The target is a dienelactone hydrolase domain-containing protein from Chloroflexota. Its binding site spans strands near the N-terminus, the end of a helix and neighbouring loops.

Target sequence: MKSTKKSFIIQTDSHALEAEFSIPNNSNHTPCVILCSPSPKFGGDMQNTVLIQISSELNQLGIASLKFNYRGVGNSTGETSNGSGELQDTIEVIRFIESIQEIDGSRIGIAGYSFGAWMALDSSTKNQKVKSICSIACPQNKLSLFSTLEIIQPKLFIIGDKDHDFPLGQFQFLSKRFNNPKQTEIISGGDHFFRGQEKLVAQLTADFFNNTL

Starting 70-residue minibinder: GQIILVVFPADDEPRRRVIRRYRRRGHELLKIIPVETRGGELYTIIIFRDPRNPDPRVRLIFSDDIDLDD

The two are predicted to dock like this:
Amino acid sequence: MKSTKKSFIIQTDSHALEAEFSIPNNSNHTPCVILCSPSPKFGGDMQNTVLIQISSELNQLGIASLKFNYRGVGNSTGETSNGSGELQDTIEVIRFIESIQEIDGSRIGIAGYSFGAWMALDSSTKNQKVKSICSIACPQNKLSLFSTLEIIQPKLFIIGDKDHDFPLGQFQFLSKRFNNPKQTEIISGGDHFFRGQEKLVAQLTADFFNNTL
Amino acid sequence: GQIILVVFPADDEPRRRVIRRYRRRGHELLKIIPVETRGGELYTIIIFRDPRNPDPRVRLIFSDDIDLDD
């Protein structure tokens, strides 16, 4: 399925956020998945390979996607913070997508990689319009913060079994604590970056949203 | 009325044609927001209101999707 990619700026009250909107051609009133970037501290931005692959797989299924840069990253204004500003940016992006006529506001999903998985989880506890959530390689200490909360949306948790920052046993313990509906995917041989397996991660993610939006 | 956002490169001639076209259709020009990115790229966000369309949702239009030759 062909899509149109449009770079633009989301104007919030205090910031301009760089974004890339990918909409399947001939689409009207489509679902949309917001893709949250990895850590700005380690050079993460919306051009992360995992996010690019997810956007591509979503568009092949007729699902629009939005990637964006947090404050202080790339062409976005403002300054990088320690998570609180980036959470606010994520919430503003959800509100923006919800307002767009071309998007079915009742079918908004959110996915995040690493730091972005924390943003996806955290923002979803604060916005009932998000209908399904995908957490990819979420930092262990951040995943634990949400594991006992009531989160009604369908949830997908993805980790590599060679991710040295998150021992597999601890991931299984924490992911099991989340309430249903939930799904886990363990990528055999996958490191924290999913090197050589980005397409597999993206296919699993896109299929999840195709089944839950 | 419905809010319409037109996202436009900072190019003066096509921008003026868009404003004239939308005003002729009865849209109200609310605001023109120049935006300079951190990389120095310039964008213009043009905000219209269509007073005859009650839809509370925002219509997002990219300038290169606008047919100026009608």
């Amino acid at each position: 399925m062909k899509s149109t990619k449009k770079s633009f700026i989301i104007q919030t009250d205090s910031h301009a956020l760089e974004a890339e909107f990918s909409i399947p051609n001939n689409s009207n009133h489509t679902p949309c998945v917001i893709l949250c970037s990895p850590s700005p501290k380690f050079g993460g931005d919306m051009q992360n390979t995992v996010l690019i692959q997810i956007s591509s797989e979503l568009n092949q299924l007729g699902i629009a996607s939005l990637k964006f840069n947090y404050r202080g990253v790339g062409n976005s204004t403002g300054e990088t913070s320690n998570g609180s500003g980036e959470l606010q940016d994520t919430i503003e992006v959800i509100r923006f997508i919800e307002s767009i006529q071309e998007i079915d506001g009742s079918r908004i999903g959110i996915a995040g990689y690493s730091f972005g998985a924390w943003m996806a989880l955290d923002s979803s506890t604060k916005n009932q319009k998000v209908k399904s959530i995908c957490s990819i390689a979420c930092p262990q200490n951040k995943l634990s913060l949400f594991s006992t909360l009531e989160i009604i949306q369908p949830k997908l948790f993805i980790i590599g079994d060679k991710d040295h920052d998150f021992p597999l046993g601890q991931f299984q313990f924490l992911s099991k604590r989340f309430n249903n509906p939930k799904q886990t995917e363990i990528i055999s041989g996958g490191d924290h970056f999913f090197r050589g397996q980005e397409k597999l991660v993206a296919q699993l993610t896109a299929d999840f949203f195709n089944n839950t939006l | 009325g419905q809010i319409i956002l037109v996202v436009f490169p900072a190019d003066d001639e096509p921008r003026r044609r868009v404003i004239r076209r939308y005003r002729r259709r009865g849209h109200e020009l609310l605001k023109i927001i120049p935006v300079e990115t951190r990389g120095g790229e310039l964008y213009t966000i043009i905000i219209f209101r269509d007073p005859r369309n009650p839809d509370p949702r925002v219509r997002l239009i990219f300038s290169d999707d606008i047919d100026l030759d009608d």

Initially, the binder's fourth strand covers a hydrophobic patch formed by target Phe8, Phe21, Phe96 and Ile100, while target Lys6, Asn75 and Gln101 provide polar contacts. All structures and binding effects described here are computational predictions, not measurements. Each mutant carries one change to the running best binder, which at first is the starting design.

## Mutant 1: F62D

Binder Phe62, in the fourth strand, rests against target Lys6 and Phe8. With F62D, the binder is expected to bind less tightly. The mutant cannot be placed reliably on the target, but a small, charged carboxylate is probably a poor partner for the Phe8 ring.

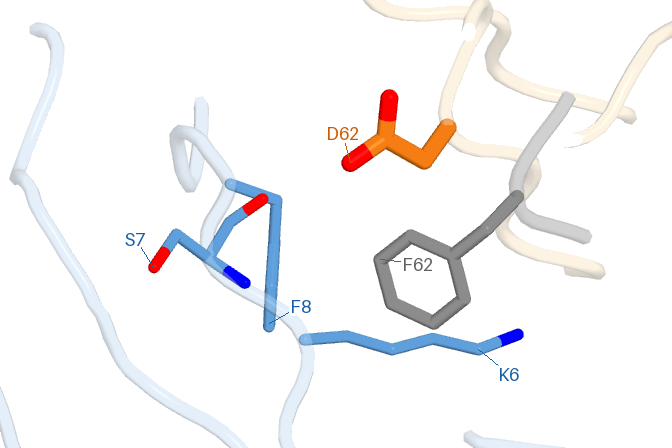
F62D beside target Lys6, Ser7 and Phe8, with the old side chain gray, the new one orange and target residues blue. Only one of the repeated predictions is pictured each time, with dashes for its possible hydrogen bonds; the text follows the consensus of the predictions, so the two can differ.

## Mutant 2: Y43F

Binder Tyr43, in the third strand, contacts target Ile9. Following Y43F, the modelled complex is about equally stable, and tyrosine stays. Phenylalanine makes the same contact, suggesting that the hydroxyl contributes little.

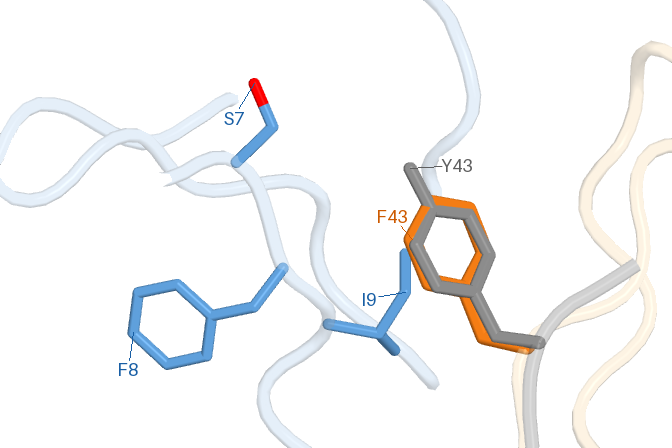
Y43F beside target Ser7, Phe8 and Ile9.

## Mutant 3: Y43W

The same Tyr43, lying against target Ile9, becomes tryptophan. If Y43W is made, the running best is predicted to be outperformed by a wide margin. Trp43 reaches target Phe8 as well as Ile9, so its larger ring probably buries more hydrophobic surface. The change is carried forward.

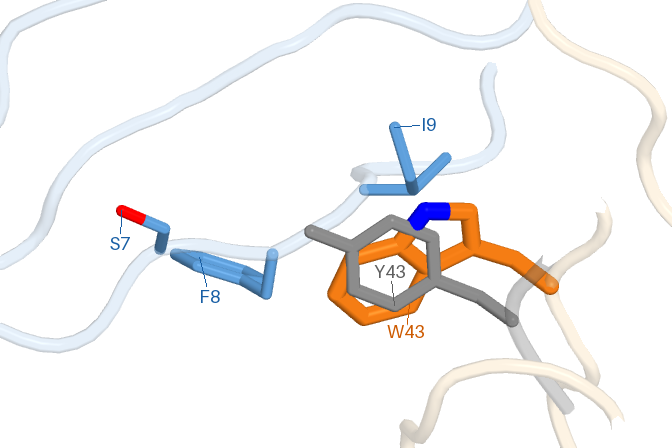
Y43W with target Ser7, Phe8 and Ile9.

## Mutant 4: E41D

Binder Glu41, in the third strand, only grazes target Asn75. Binding is computed for the E41D variant, and the result is near parity with the running best, which is retained. The shorter Asp41 is just as peripheral, which may explain why length matters little.

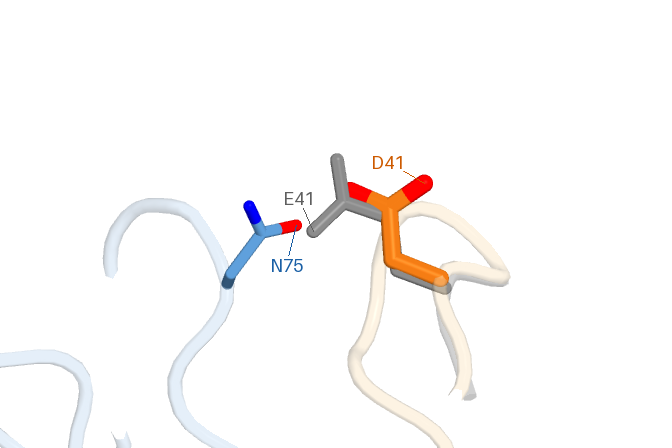
E41D near target Asn75.

## Mutant 5: R57A

Binder loop residue Arg57 hydrogen-bonds to target His29 and lies against target Gln101. In a word, the predicted effect of R57A is neutral, and arginine stays. Ala57 keeps the Gln101 contact without the hydrogen bond, so the link to His29 appears dispensable.

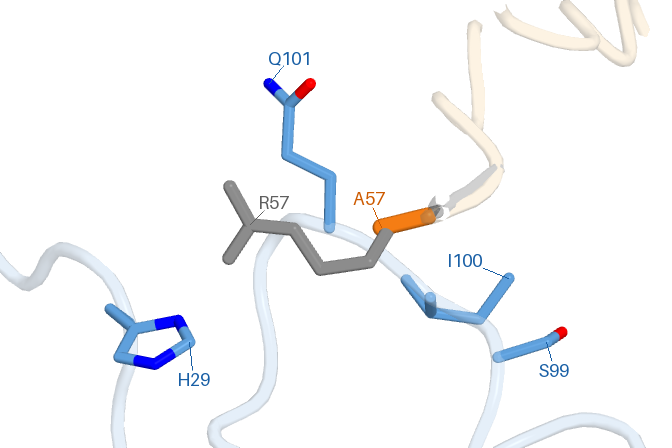
R57A with target His29, Ser99, Ile100 and Gln101.

## Mutant 6: R59S

Binder Arg59, in the fourth strand, makes marginal contact with target Gln101 and Glu102. With R59S, the binder is expected to bind about as tightly. Ser59 skims the same pair, suggesting that neither side chain adds much in this design. The running best stands.

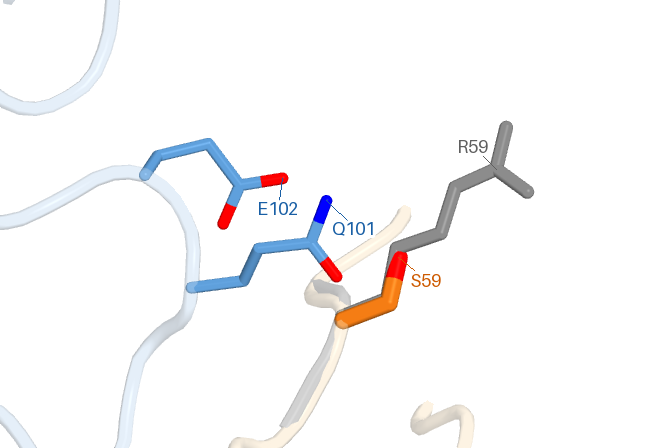
R59S near target Gln101 and Glu102.

## Mutant 7: F62S

Serine replaces binder Phe62, which still leans on target Lys6 and Phe8. Following F62S, the complex is predicted to be far less stable, and no dependable binding geometry emerges. Because uncharged serine also fares poorly, lost nonpolar bulk is the likely cause shared with F62D.

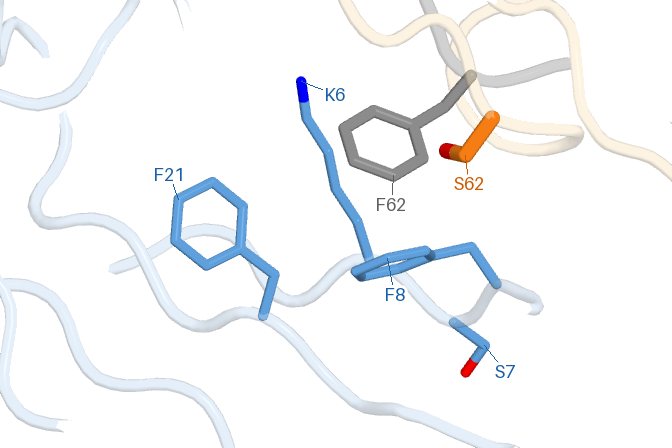
F62S with target Lys6, Ser7, Phe8 and Phe21.

## Mutant 8: D64S

Binder loop residue Asp64 forms a salt bridge with target Lys6. If D64S is made, the running best is expected to be roughly matched, so aspartate stays. Ser64 hydrogen-bonds to the same lysine, and this neutral polar contact apparently substitutes for the charge pair.

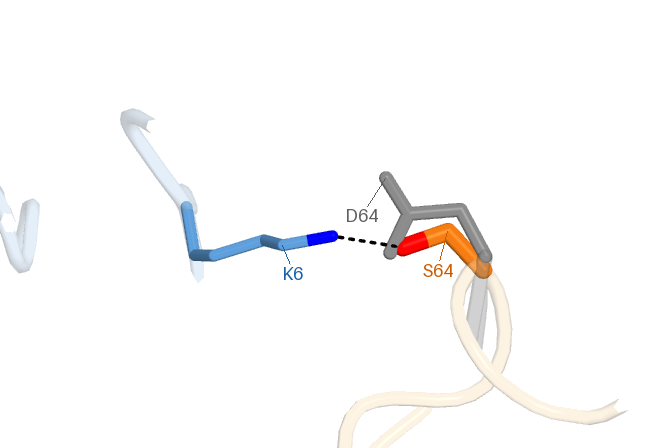
D64S beside target Lys6.

## Mutant 9: D65L

The adjacent binder residue, Asp65, also forms a salt bridge with target Lys6. For the D65L variant, computed binding is about level with the running best, and the change is not kept. Leu65 lies against the lysine, where contact with its methylene groups may offset the lost bridge.

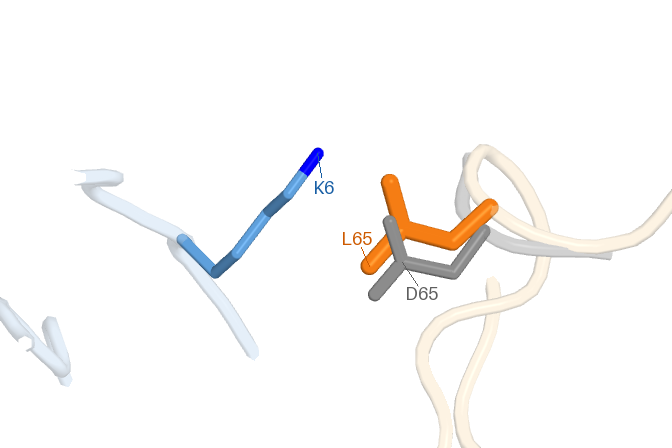
D65L beside target Lys6.

## Mutant 10: D55N

Binder loop residue Asp55 only brushes target Gln101. Summed up in a word, the prediction for D55N is better. Asn55 hydrogen-bonds to Gln101, perhaps because an amide can donate as well as accept. Binder Arg57 also gives up target His29, bonding instead to the backbone of target Glu98 and touching target Ser99, so the gain may involve the wider loop. The change is carried forward.

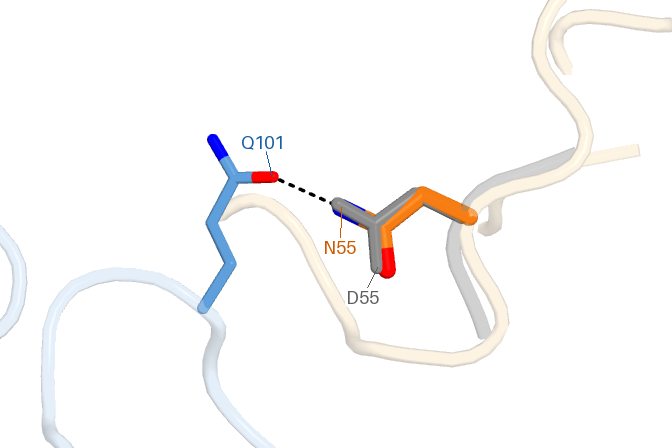
D55N beside target Gln101.

## Mutant 11: W43L

Binder Trp43 covers target Phe8 and Ile9. With W43L, the binder is expected to bind less tightly, and tryptophan stays. Leu43 contacts target Ser7 and Phe8, while binder Val35 and Ile45 pick up target Ile9 and Phe8, respectively. However, binder Thr37 loses its contact with target Ile9 and its hydrogen bond to target Asn75, and binder Arg38 loses its bond to the target Gly72 backbone. The smaller side chain seems to shift the binder at the expense of these anchors.

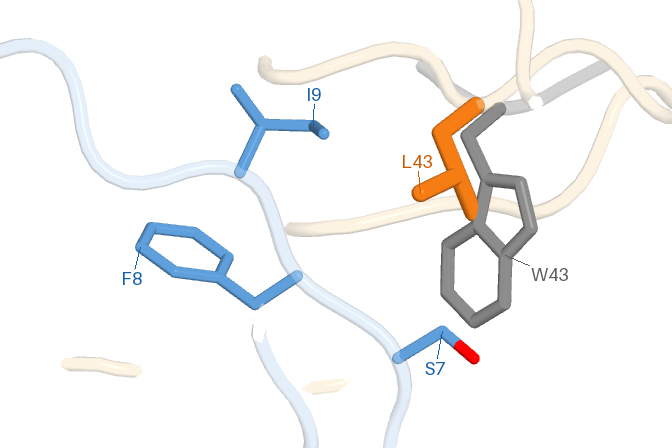
W43L with target Ser7, Phe8 and Ile9, the old binder superimposed on the new pose.

## Mutant 12: D64I

Isoleucine replaces binder Asp64, a salt-bridge partner of target Lys6. Following D64I, the complex is predicted to be much less stable, with a geometry too uncertain to assign contacts. Unlike aspartate or serine, isoleucine offers the lysine no polar group, and its branched bulk may also suit the loop poorly.

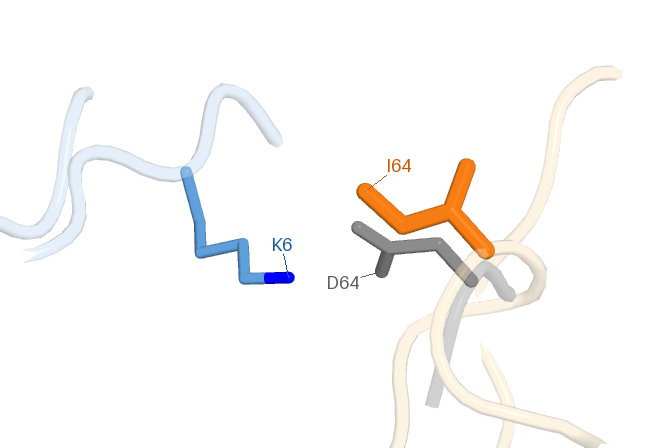
D64I near target Lys6.

## Mutant 13: R23E

Binder Arg23, in the first helix, has no persistent contact with the target. If R23E is made, the running best is predicted to be surpassed, and the change is carried forward. Glu23 likewise stays off the interface. Elsewhere, binder Ile33 gains a contact with target Gln11, but the contacts do not explain how this remote charge reversal helps.

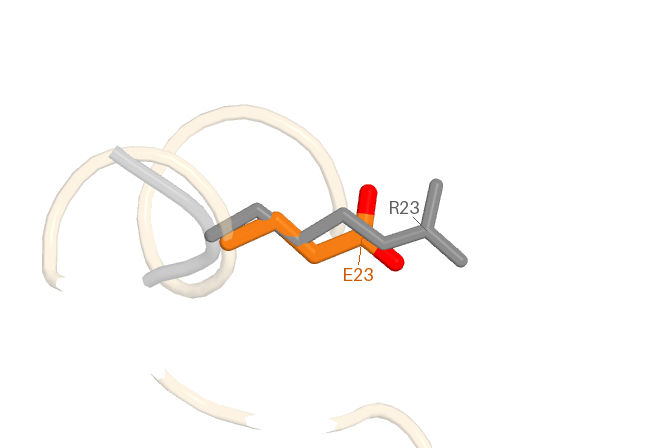
R23E, with no target residue close enough to be drawn.

## Mutant 14: F62L

Binder Phe62 now touches target Lys6, Phe8 and Phe21. Modelled binding of the F62L variant is roughly on a par with the running best, which is retained. Leu62 keeps Lys6 and Phe8 but not Phe21, while binder Val7 and Ile33 lose target Phe8 and Gln11, respectively. Set against aspartate and serine, leucine suggests that hydrophobic bulk matters more here than aromaticity.

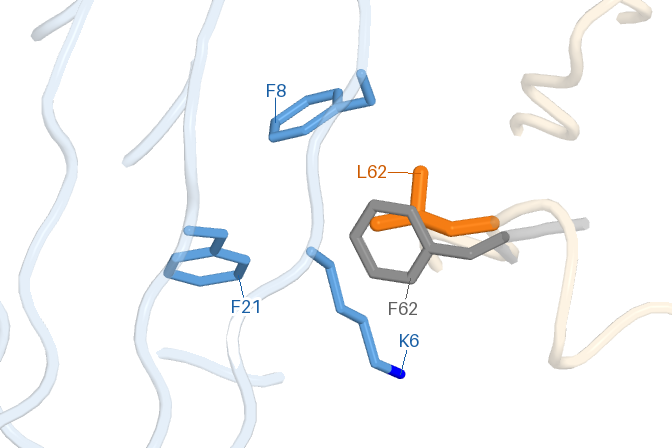
F62L with target Lys6, Phe8 and Phe21.

## Mutant 15: R59A

Binder Arg59 now sits against target Gln101. In a word, the predicted outcome of R59A is worse. Ala59 scarcely reaches that residue. R59S is tolerated in an earlier design where arginine makes only marginal contact, so the difference may reflect arginine's closer packing here, although the replacements also differ.

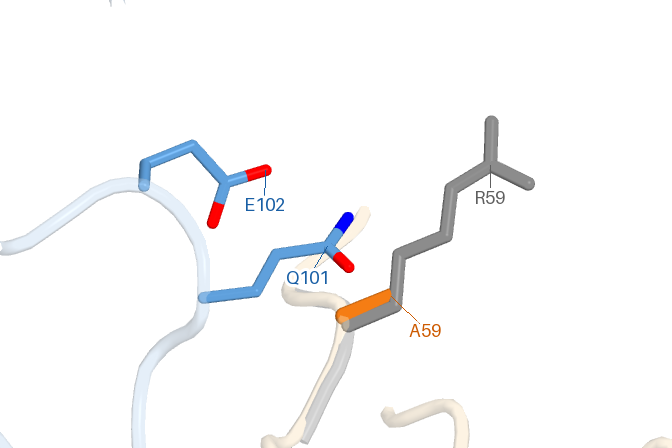
R59A near target Gln101 and Glu102.

## Overall best and target preferences

The overall best combines Y43W, D55N and R23E and is predicted to bind far better than the starting design.

Final sequence: GQIILVVFPADDEPRRRVIRRYERRGHELLKIIPVETRGGELWTIIIFRDPRNPNPRVRLIFSDDIDLDD

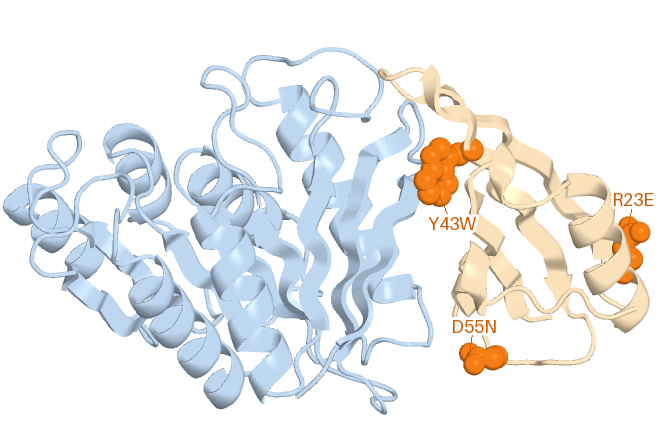
The final complex, with the target pale blue, the binder pale orange and side chains that differ from the start as orange spheres.

The predictions favor generous hydrophobic coverage around target Phe8, with tryptophan at binder position 43 and phenylalanine or leucine at 62. Around this core they favor polar partners: aspartate or serine at binder position 64 for target Lys6, and binder Asn55 and Arg59 for target Gln101. Away from the interface, glutamate is preferred to arginine at binder position 23.

Several other modelled contacts are untested by substitution. Binder Leu60 fills the hydrophobic patch, binder Val58 pairs its backbone with target Ser99 and Gln101, and binder Thr37 to Gly39 hold the target loop around Asn75.

Binder positions 41, 57 and 65 tolerate the changes tried, although Arg57 is tested only before it gains its bonds to the target backbone. The predictions argue against small polar residues at binder position 62, isoleucine at 64, leucine in place of Trp43, and trimming Arg59 to alanine once it lies against target Gln101.